# Side-chain swaps in a minibinder for a PilZ domain-containing protein

The target is a PilZ domain-containing protein from Spongiibacteraceae.

Target sequence: MMREYLRHPSNIPVDVEVIEEPGVCPAQACDVSVAGLCCQVETPVKPGCDIRFRVPSLSFDYTGLGRVVWCRRRGQQYQLGIEFCSGRDAYRARMVEQVCQIEAYRQQVAENEGRTLTGEEAAAEWIDRFAADFDKRFAMG

Starting binder sequence: RKRRKELRDLRSILETLFYYWLKRFMEKKGGDRSDRFLRKMRRLKKEYPHDPEKMHREIKKAYKKYMKDDDDDDDEEMLEGLEDFQDFLIDIFR

Backbone model:
Amino acid sequence: MMREYLRHPSNIPVDVEVIEEPGVCPAQACDVSVAGLCCQVETPVKPGCDIRFRVPSLSFDYTGLGRVVWCRRRGQQYQLGIEFCSGRDAYRARMVEQVCQIEAYRQQVAENEGRTLTGEEAAAEWIDRFAADFDKRFAMG
Amino acid sequence: RKRRKELRDLRSILETLFYYWLKRFMEKKGGDRSDRFLRKMRRLKKEYPHDPEKMHREIKKAYKKYMKDDDDDDDEEMLEGLEDFQDFLIDIFR
């Protein structure tokens, strides 16, 4: 019913590419943490594969690097557990996820309340309202 | 024109995130050094309200100064994070 304040899963569209194979697998990020990324894909990916992921909705180029550590079928889709290659990749992925959440918040405020926020204003409001809850969910690092 | 505005807006988001993330980290860490550093962070934010790049450089310099004599692994990890964030900004805004 109301999940927007506790935790909205990271339903960020991502593109997953196995580094040694051609082709891009569209995916939906489930969770991002300091250690890894969980996402839903249409096609299985073998554990041990190195992958490159991108976030096409961003206004800037971002590529993350990771390795698939598990793949499980969930209905007609698959879930991938992806381990980041480095703490740098984890840090950047965490920042990117927050940018995506802030942009979504800014759009919601404009649509629902008629308030047009700058990036700084949206970030400050998002942090004030949601960052503590968000931080608790990523408190593994 | 529009692309530049979008990039400045993005930078403001990223700098705001980094500032609050570092602030919360130092608040959880606690102690006299962290408290002094937090006061410096707040002063620098007020001093450079329209130059987040310089604010960030001064925060990094202050972190090294106030935490220099701490052999804690968390301090080294944070210094790496500060450098990674700067590199991330360079990559984005190249």
């Amino acid at each position: 019913m109301m999940r927007e304040y506790l935790r909205h899963p990271s339903n960020i569209p991502v593109d997953v590419e196995v580094i040694e194979e051609p082709g891009v697998c569209p995916a939906q990020a489930c969770d991002v943490s300091v250690a890894g990324l969980c996402c839903q894909v249409e096609t299985p990916v073998k554990p041990g594969c190195d992958i490159r992921f991108r976030v096409p909705s961003l206004s800037f180029d971002y590529t993350g690097l990771g390795r698939v550590v598990w793949c499980r079928r969930r209905g007609q889709q698959y879930q991938l557990g992806i381990e980041f290659c480095s703490g740098r990749d984890a840090y950047r992925a965490r920042m990117v996820e927050q940018v995506c959440q802030i942009e979504a918040y800014r759009q919601q405020v404009a649509e629902n309340e008629g308030r047009t926020l700058t990036g700084e204003e949206a970030a400050a409001e998002w942090i004030d309202r949601f960052a503590a809850d968000f931080d608790k969910r990523f408190a593994m690092g | 024109r529009k692309r530049r505005k979008e990039l400045r807006d993005l930078r403001s988001i990223l700098e705001t995130l980094f500032y609050y993330w570092l602030k919360r980290f130092m608040e959880k860490k606690g102690g006299d050094r962290s408290d002094r550093f937090l006061r410096k962070m707040r002063r620098l934010k007020k001093e450079y309200p329209h130059d987040p790049e310089k604010m960030h450089r001064e925060i990094k310099k202050a972190y090294k100064k106030y935490m220099k004599d701490d052999d804690d692994d968390d301090d080294e990890e944070m210094l790496e994070g500060l450098e990674d964030f700067q590199d991330f900004l360079i990559d984005i805004f190249r």

All structures and binding effects here are model predictions, so experiments might show something different.

## Ile13→Asn + Tyr20→Val

On the binder's first helix, Ile13 rests against target Ile102 and Gly119, and Tyr20 against target Ile127. What happens with polar Asn and smaller Val in their places?

Result: A large predicted loss. The mutant cannot be placed reliably on the target. Both swaps probably weaken nonpolar contact, though their effects cannot be separated.

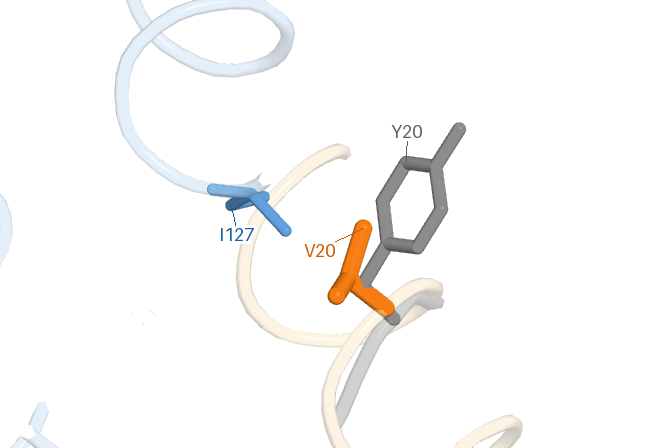
Tyr20→Val, overlaid on the earlier pose near target Ile127, with the old side chain gray, the new one orange and target residues blue. In every panel, a dashed line is a polar contact in that particular model; the discussion ignores those that don't recur across predictions.

## Asp9→Trp

Binder Asp9 forms a salt bridge with target Arg106 and a hydrogen bond to the Gly119 backbone, but lies near like-charged Glu103. How does Trp compare?

Result: The swap is expected to reduce affinity. Trp lies against target Leu58, Glu103 and Arg106, which apparently does not repay the lost polar bonds.

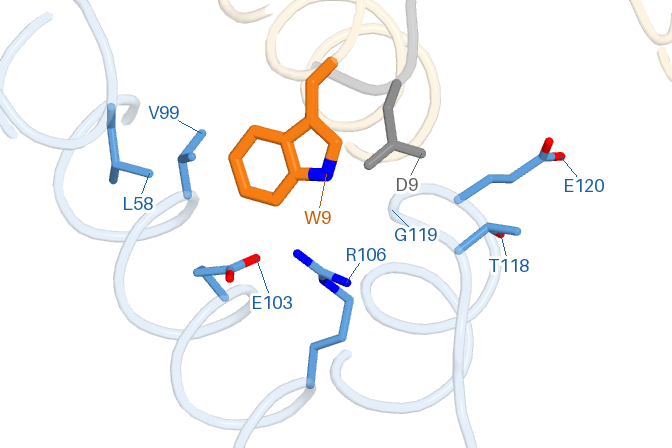
Asp9→Trp with target Leu58, Glu103, Arg106 and Gly119.

## Phe88→Glu

Phe88, on the binder's fourth helix, contacts target Phe60, Arg92 and Met95. What does a negative charge do here?

Result: A predicted loss. Glu pairs with target Arg92, but the pose shifts and binder Asp91 loses its own bridge to that arginine. The ring's nonpolar contacts seem worth more than the new charge pair.

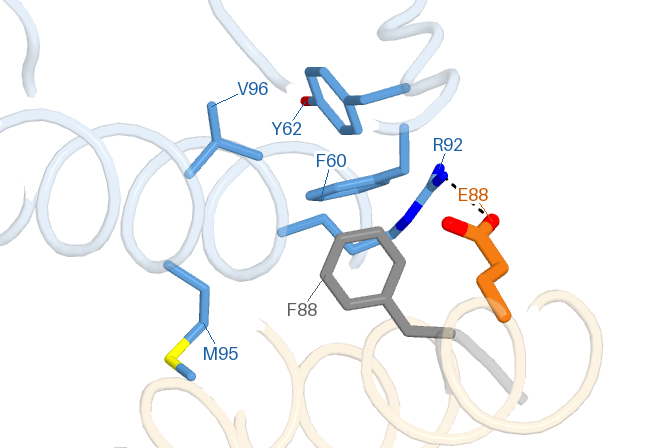
Phe88→Glu with target Phe60, Tyr62, Arg92 and Met95.

## Leu10→Thr

Binder Leu10 touches target Phe60 and Val99. How does a smaller, hydroxyl-bearing side chain fare?

Result: A predicted gain, and this mutant becomes the working design. Thr keeps the Phe60 contact and hydrogen-bonds to target Ser59, while binder Ile13 now reaches Val99. A small polar residue probably suits the edge of this target loop.

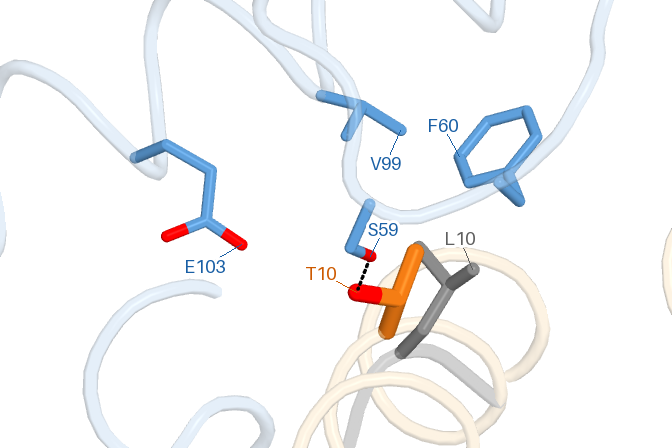
Leu10→Thr with target Ser59, Phe60 and Val99.

## Asp87→Ser + Phe88→Ala

Binder Asp87 only grazes target Arg92, while Phe88 now sits against target Tyr62 and Arg92. What follows from shortening both?

Result: The pair is expected to reduce affinity sharply. Neither new residue holds a lasting contact. Removing the ring is the likelier cause, though it is not isolated here.

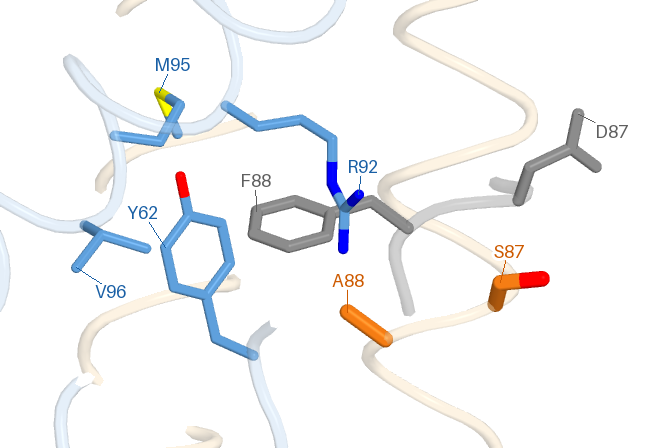
Phe88→Ala and Asp87→Ser with target Tyr62, Arg92 and Met95.

## Leu7→Phe + Glu77→Tyr + Phe88→Tyr

Binder Leu7 touches target Phe60, Glu77 has no stable partner, and Phe88 meets target Tyr62 and Arg92. What do these aromatic swaps do?

Result: The predicted loss is large. Phe7 gives up target Phe60 and just brushes Ser59, while Tyr77 reaches target Gly87. Tyr88 hydrogen-bonds to target Arg92 but leaves Tyr62, and binder Asp91 loses its salt bridge. The lost contacts may outweigh the new ones.

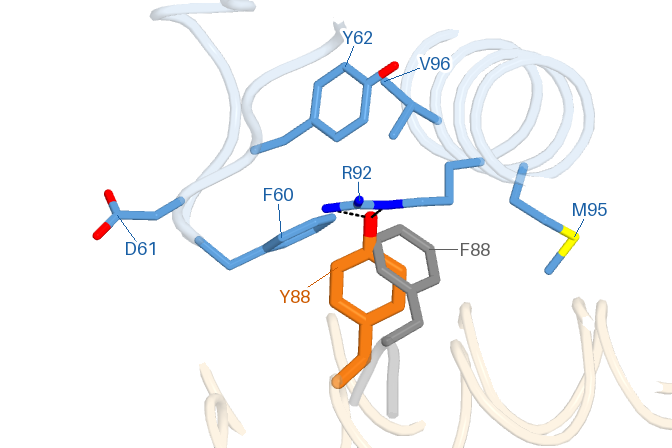
Phe88→Tyr with target Phe60, Tyr62, Arg92 and Met95.

## Phe18→Ile

Binder Phe18 leans on target Tyr91. How does a branched aliphatic residue compare?

Result: Ile is expected to reduce affinity. It loses target Tyr91 and only skims Met95, suggesting that this position needs the ring's reach.

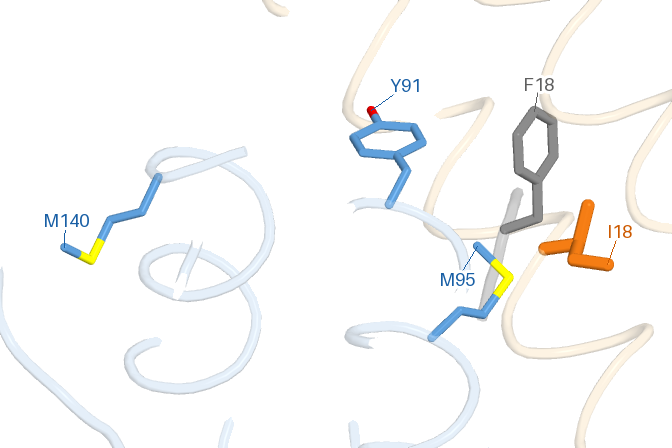
Phe18→Ile with target Tyr91, Met95 and Met140.

## Ser12→Asn + Leu14→Asp + Phe88→Leu

Binder Ser12 brushes target Glu120, Leu14 nestles against target Met95 and Val99, and Phe88 contacts target Tyr62 and Arg92. What is the combined effect?

Result: A large predicted loss, with no dependable binding pose. Burying Asp14's charge against nonpolar residues is a plausible cause, but the other swaps may contribute.

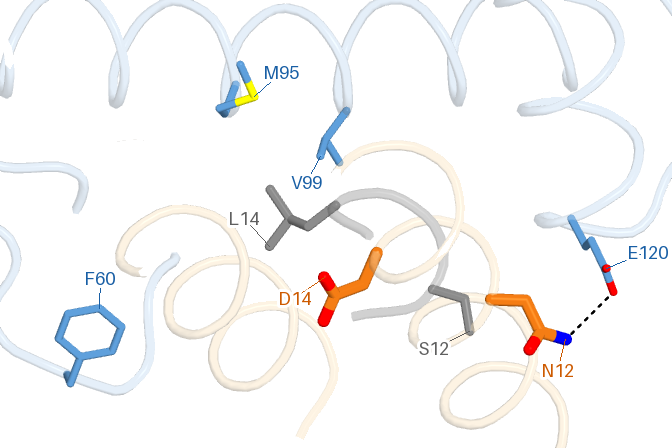
Leu14→Asp and Ser12→Asn with target Phe60, Met95, Val99 and Glu120.

## Phe93→Asp

Binder Phe93 makes glancing contact with target Phe60. What happens when it becomes acidic?

Result: Predicted affinity is essentially unchanged, and the swap is not kept. Asp has no lasting target contact, so this position seems peripheral.

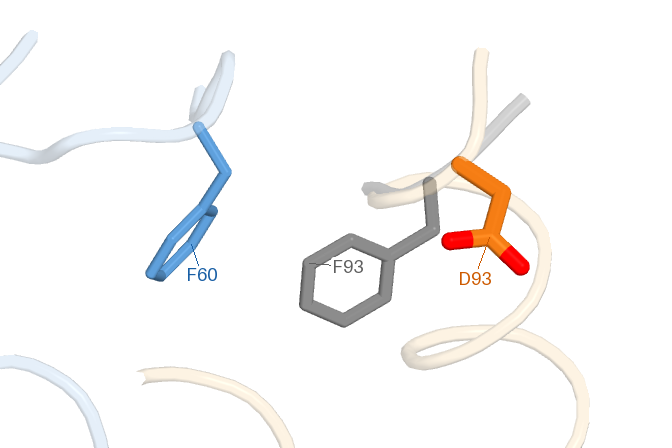
Phe93→Asp with target Phe60.

## Glu6→Asp + Thr16→Val + Phe88→Met

Binder Glu6 grazes target Ser59, Thr16 touches target Ala123, and Phe88 lies against target Tyr62 and Arg92. How does this combination fare?

Result: A predicted loss. Asp6 still grazes Ser59, Val16 adds target Glu120, and Met88 trades Tyr62 for target Met95. Binder Asp84 also loses a salt bridge to Arg92. Replacing the ring may again be costly.

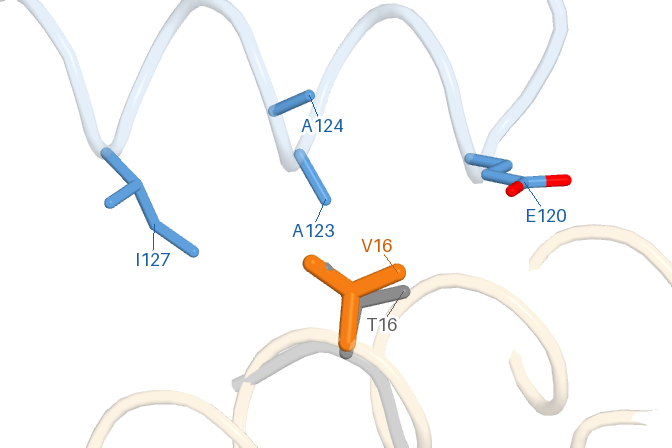
Thr16→Val with target Glu120, Ala123 and Ile127.

## Tyr20→Ile

Binder Tyr20 spans target Ile127 and Ala131. What does Ile do in its place?

Result: The swap is expected to reduce affinity. Ile keeps target Ile127 but touches Ala124 instead of Ala131. Along with the earlier Val mutant, this suggests that short branched side chains cover the patch less well.

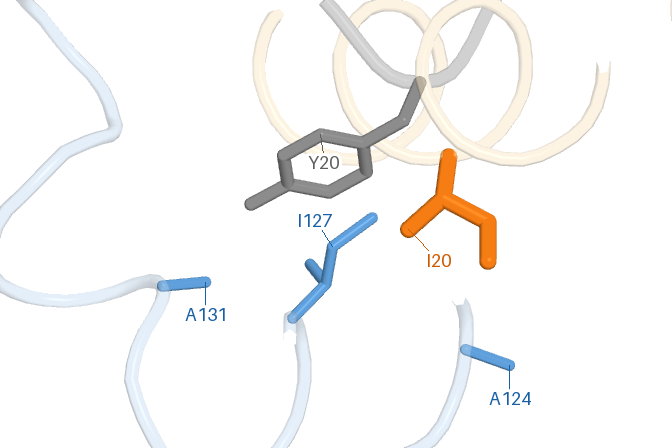
Tyr20→Ile with target Ala124, Ile127 and Ala131.

## Thr16→Tyr + Glu77→Thr

Binder Thr16 meets target Ala123, and Glu77 has no regular partner. What comes of enlarging one and shortening the other?

Result: The outcome is a predicted loss. Tyr16 spreads across target Ala123, Ala124 and Ile127, while Thr77 stays unengaged. Binder Asp9 loses its hydrogen bond to target Gly119, and binder Leu17 its contact with target Trp126, so the ring may be displacing its helix.

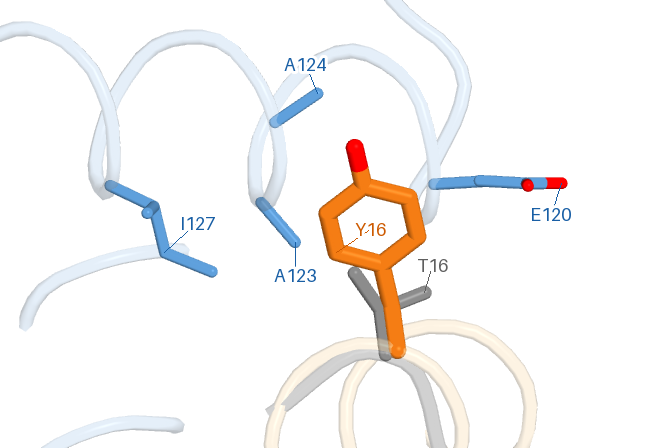
Thr16→Tyr with target Ala123, Ala124 and Ile127.

## Gly81→Ile + Asp91→Glu

On the binder's fourth helix, Gly81 makes no stable target contact and Asp91 forms a salt bridge with target Arg92. What do larger side chains do?

Result: They are expected to enhance affinity, and both enter the working design. Ile81 reaches target Tyr91, Glu91 preserves the bridge, and binder Asp84 gains a hydrogen bond to Tyr91. Added nonpolar contact and a steadier helix without Gly could both help, though neither swap is tested alone.

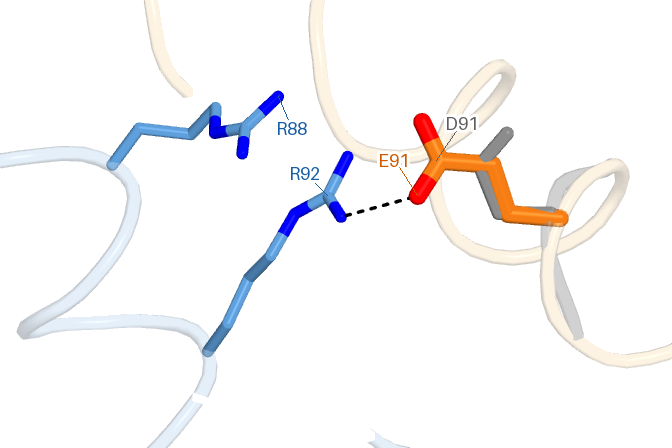
Asp91→Glu with target Arg88 and Arg92.

## Arg24→Lys

Binder Arg24 forms a salt bridge with target Asp135. How does the other basic residue compare?

Result: There is no appreciable predicted change, and Arg stays. Lys only grazes Asp135, so the bridge appears to contribute little.

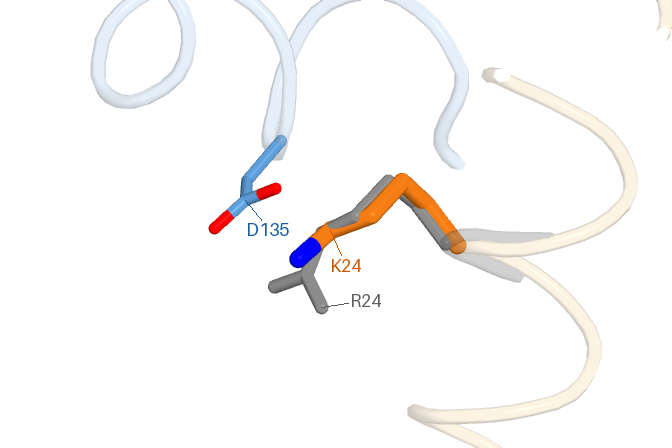
Arg24→Lys with target Asp135.

## Thr16→Val

Binder Thr16 still touches target Ala123. What does Val do on its own?

Result: Expected affinity holds level, so Thr remains. The similarly shaped Val keeps Ala123 and adds target Glu120. The earlier loss with Val16 therefore probably came from its companion swaps, although the working design has since changed.

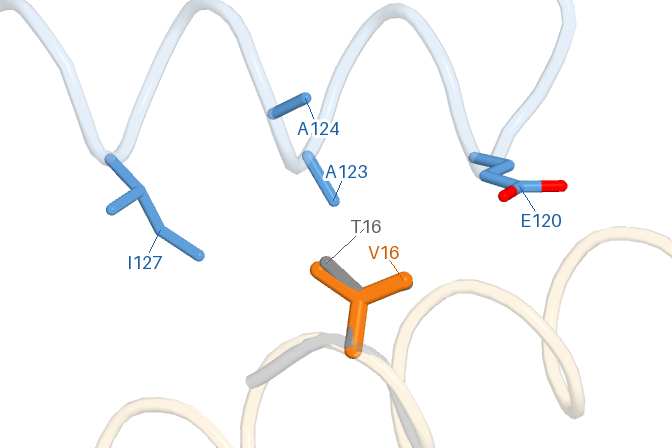
Thr16→Val with target Glu120, Ala123 and Ala124.

## Lys64→Glu

Lys64, on the binder's third helix, has no lasting target contact. What does reversing its charge do?

Result: Neither a gain nor a loss is predicted, and the working design stands. Glu also finds no partner, probably because it is too far away.

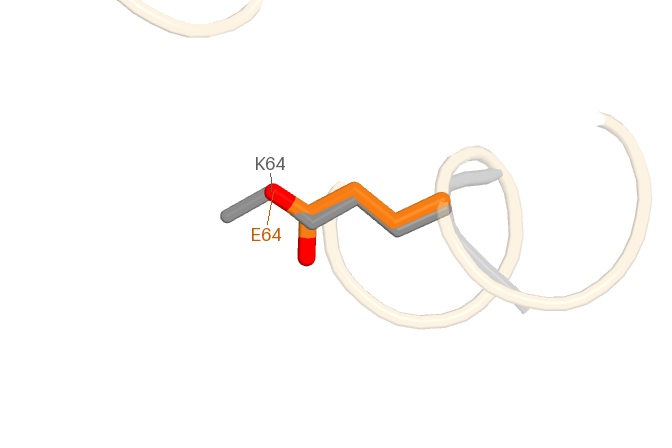
Lys64→Glu, with no target residue near enough to draw.

## Ser12→Lys + Trp21→Lys + Gln86→Ile

Binder Ser12 now touches target Glu120, and Gln86 has no stable partner. Binder Trp21 hydrogen-bonds to target Gln98 and also contacts Phe134, Asp135 and Phe138. How does this mutant fare?

Result: A predicted gain, and all three swaps join the working design. Lys21 keeps the Gln98 bond and lies along target Met95, Lys12 only brushes Glu120, and Ile86 stays unengaged. Binder Thr10 adds a hydrogen bond to the target Ser59 backbone, and binder Phe18 regains target Tyr91. The helix may sit better, but the contacts do not clearly explain the gain or single out a swap.

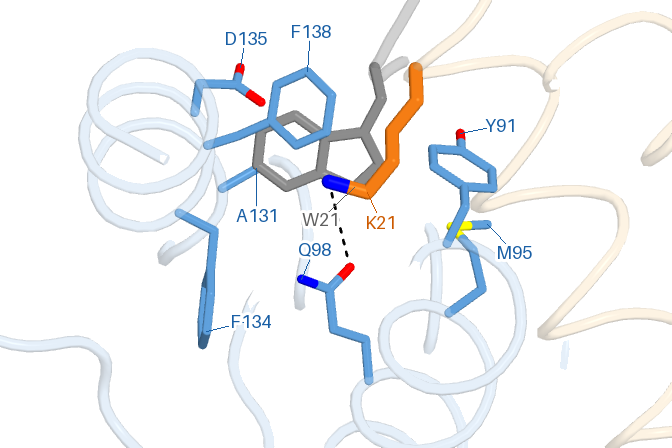
Trp21→Lys with target Met95, Gln98, Phe134, Asp135 and Phe138.

## Arg4→Val

Arg4, near the binder's N-terminus, holds no steady contact with the target. What does a small nonpolar residue do here?

Result: Predicted affinity stays about the same, and Arg is retained. Val likewise finds no target partner.

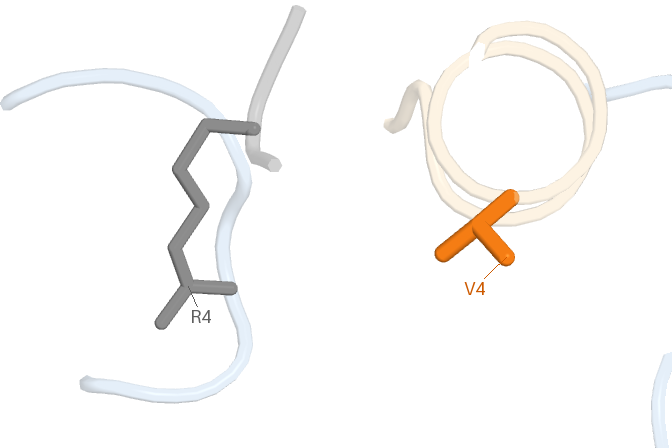
Arg4→Val, with the old binder overlaid on the new pose and no target residue near enough to draw.

## Arg4→Leu

Binder Arg4 remains without a target partner. How does the longer Leu compare?

Result: Again no real change is predicted, and the swap is dropped. Leu makes no lasting contact either, suggesting that this position lies outside the interface.

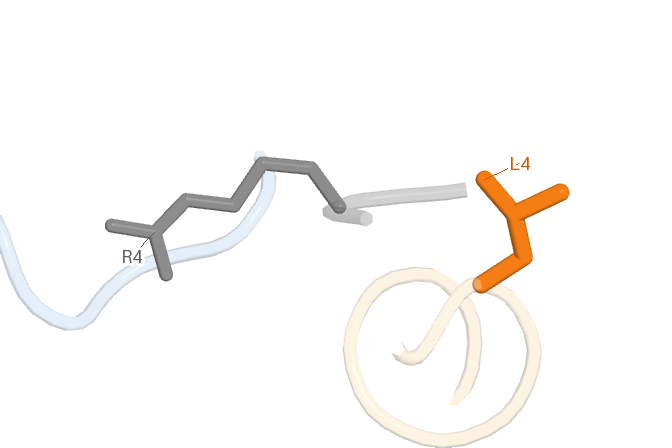
Arg4→Leu, with the old binder overlaid on the new pose and no target residue within drawing range.

## What this target wants from a binder

The best design carries Leu10→Thr + Ser12→Lys + Trp21→Lys + Gly81→Ile + Gln86→Ile + Asp91→Glu. It shows a large predicted gain over the start, and its interface is modelled with confidence.

Final binder sequence: RKRRKELRDTRKILETLFYYKLKRFMEKKGGDRSDRFLRKMRRLKKEYPHDPEKMHREIKKAYKKYMKDDDDDDDEEMLEILEDFIDFLIEIFR

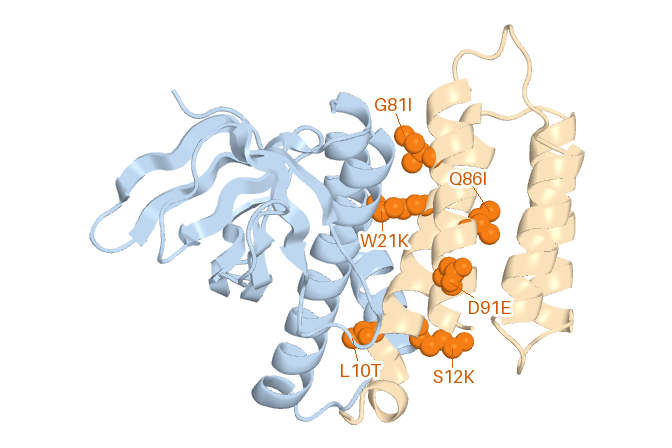
The final complex, with the target pale blue, the binder pale orange and side chains that differ from the start as orange spheres.

The predictions favor a nonpolar core on the binder's first helix, where Ile13, Leu14 and Leu17 cover target Met95, Val99, Ile102 and Ile127. Aromatic rings are preferred at binder position 18, against target Tyr91 and Met95, and at position 20, against target Ile127 and Ala131.

On the fourth helix, they favor Phe88 against target Phe60, Tyr62 and Arg92. Every mutant replacing it is a predicted loss, though only Glu is tested alone. Binder Ile81, Leu82 and Phe85 surround target Tyr91.

Polar bonds border this core: binder Asp9 with target Arg106, Thr10 with target Ser59, Lys21 with target Gln98, and Asp84 with target Arg88 and Arg92. Of these, the isolated swaps support an acidic residue at position 9 and a small hydroxyl-bearing one at position 10. The substitutions tried at binder positions 4, 24, 64 and 93 make little predicted difference.

The predictions argue against bulky Trp at binder position 9, Ile at 18 or 20, and replacing Phe88. With less certainty, since those swaps come in combinations, they also disfavor polar or charged residues at 13 and 14 and a large ring at 16.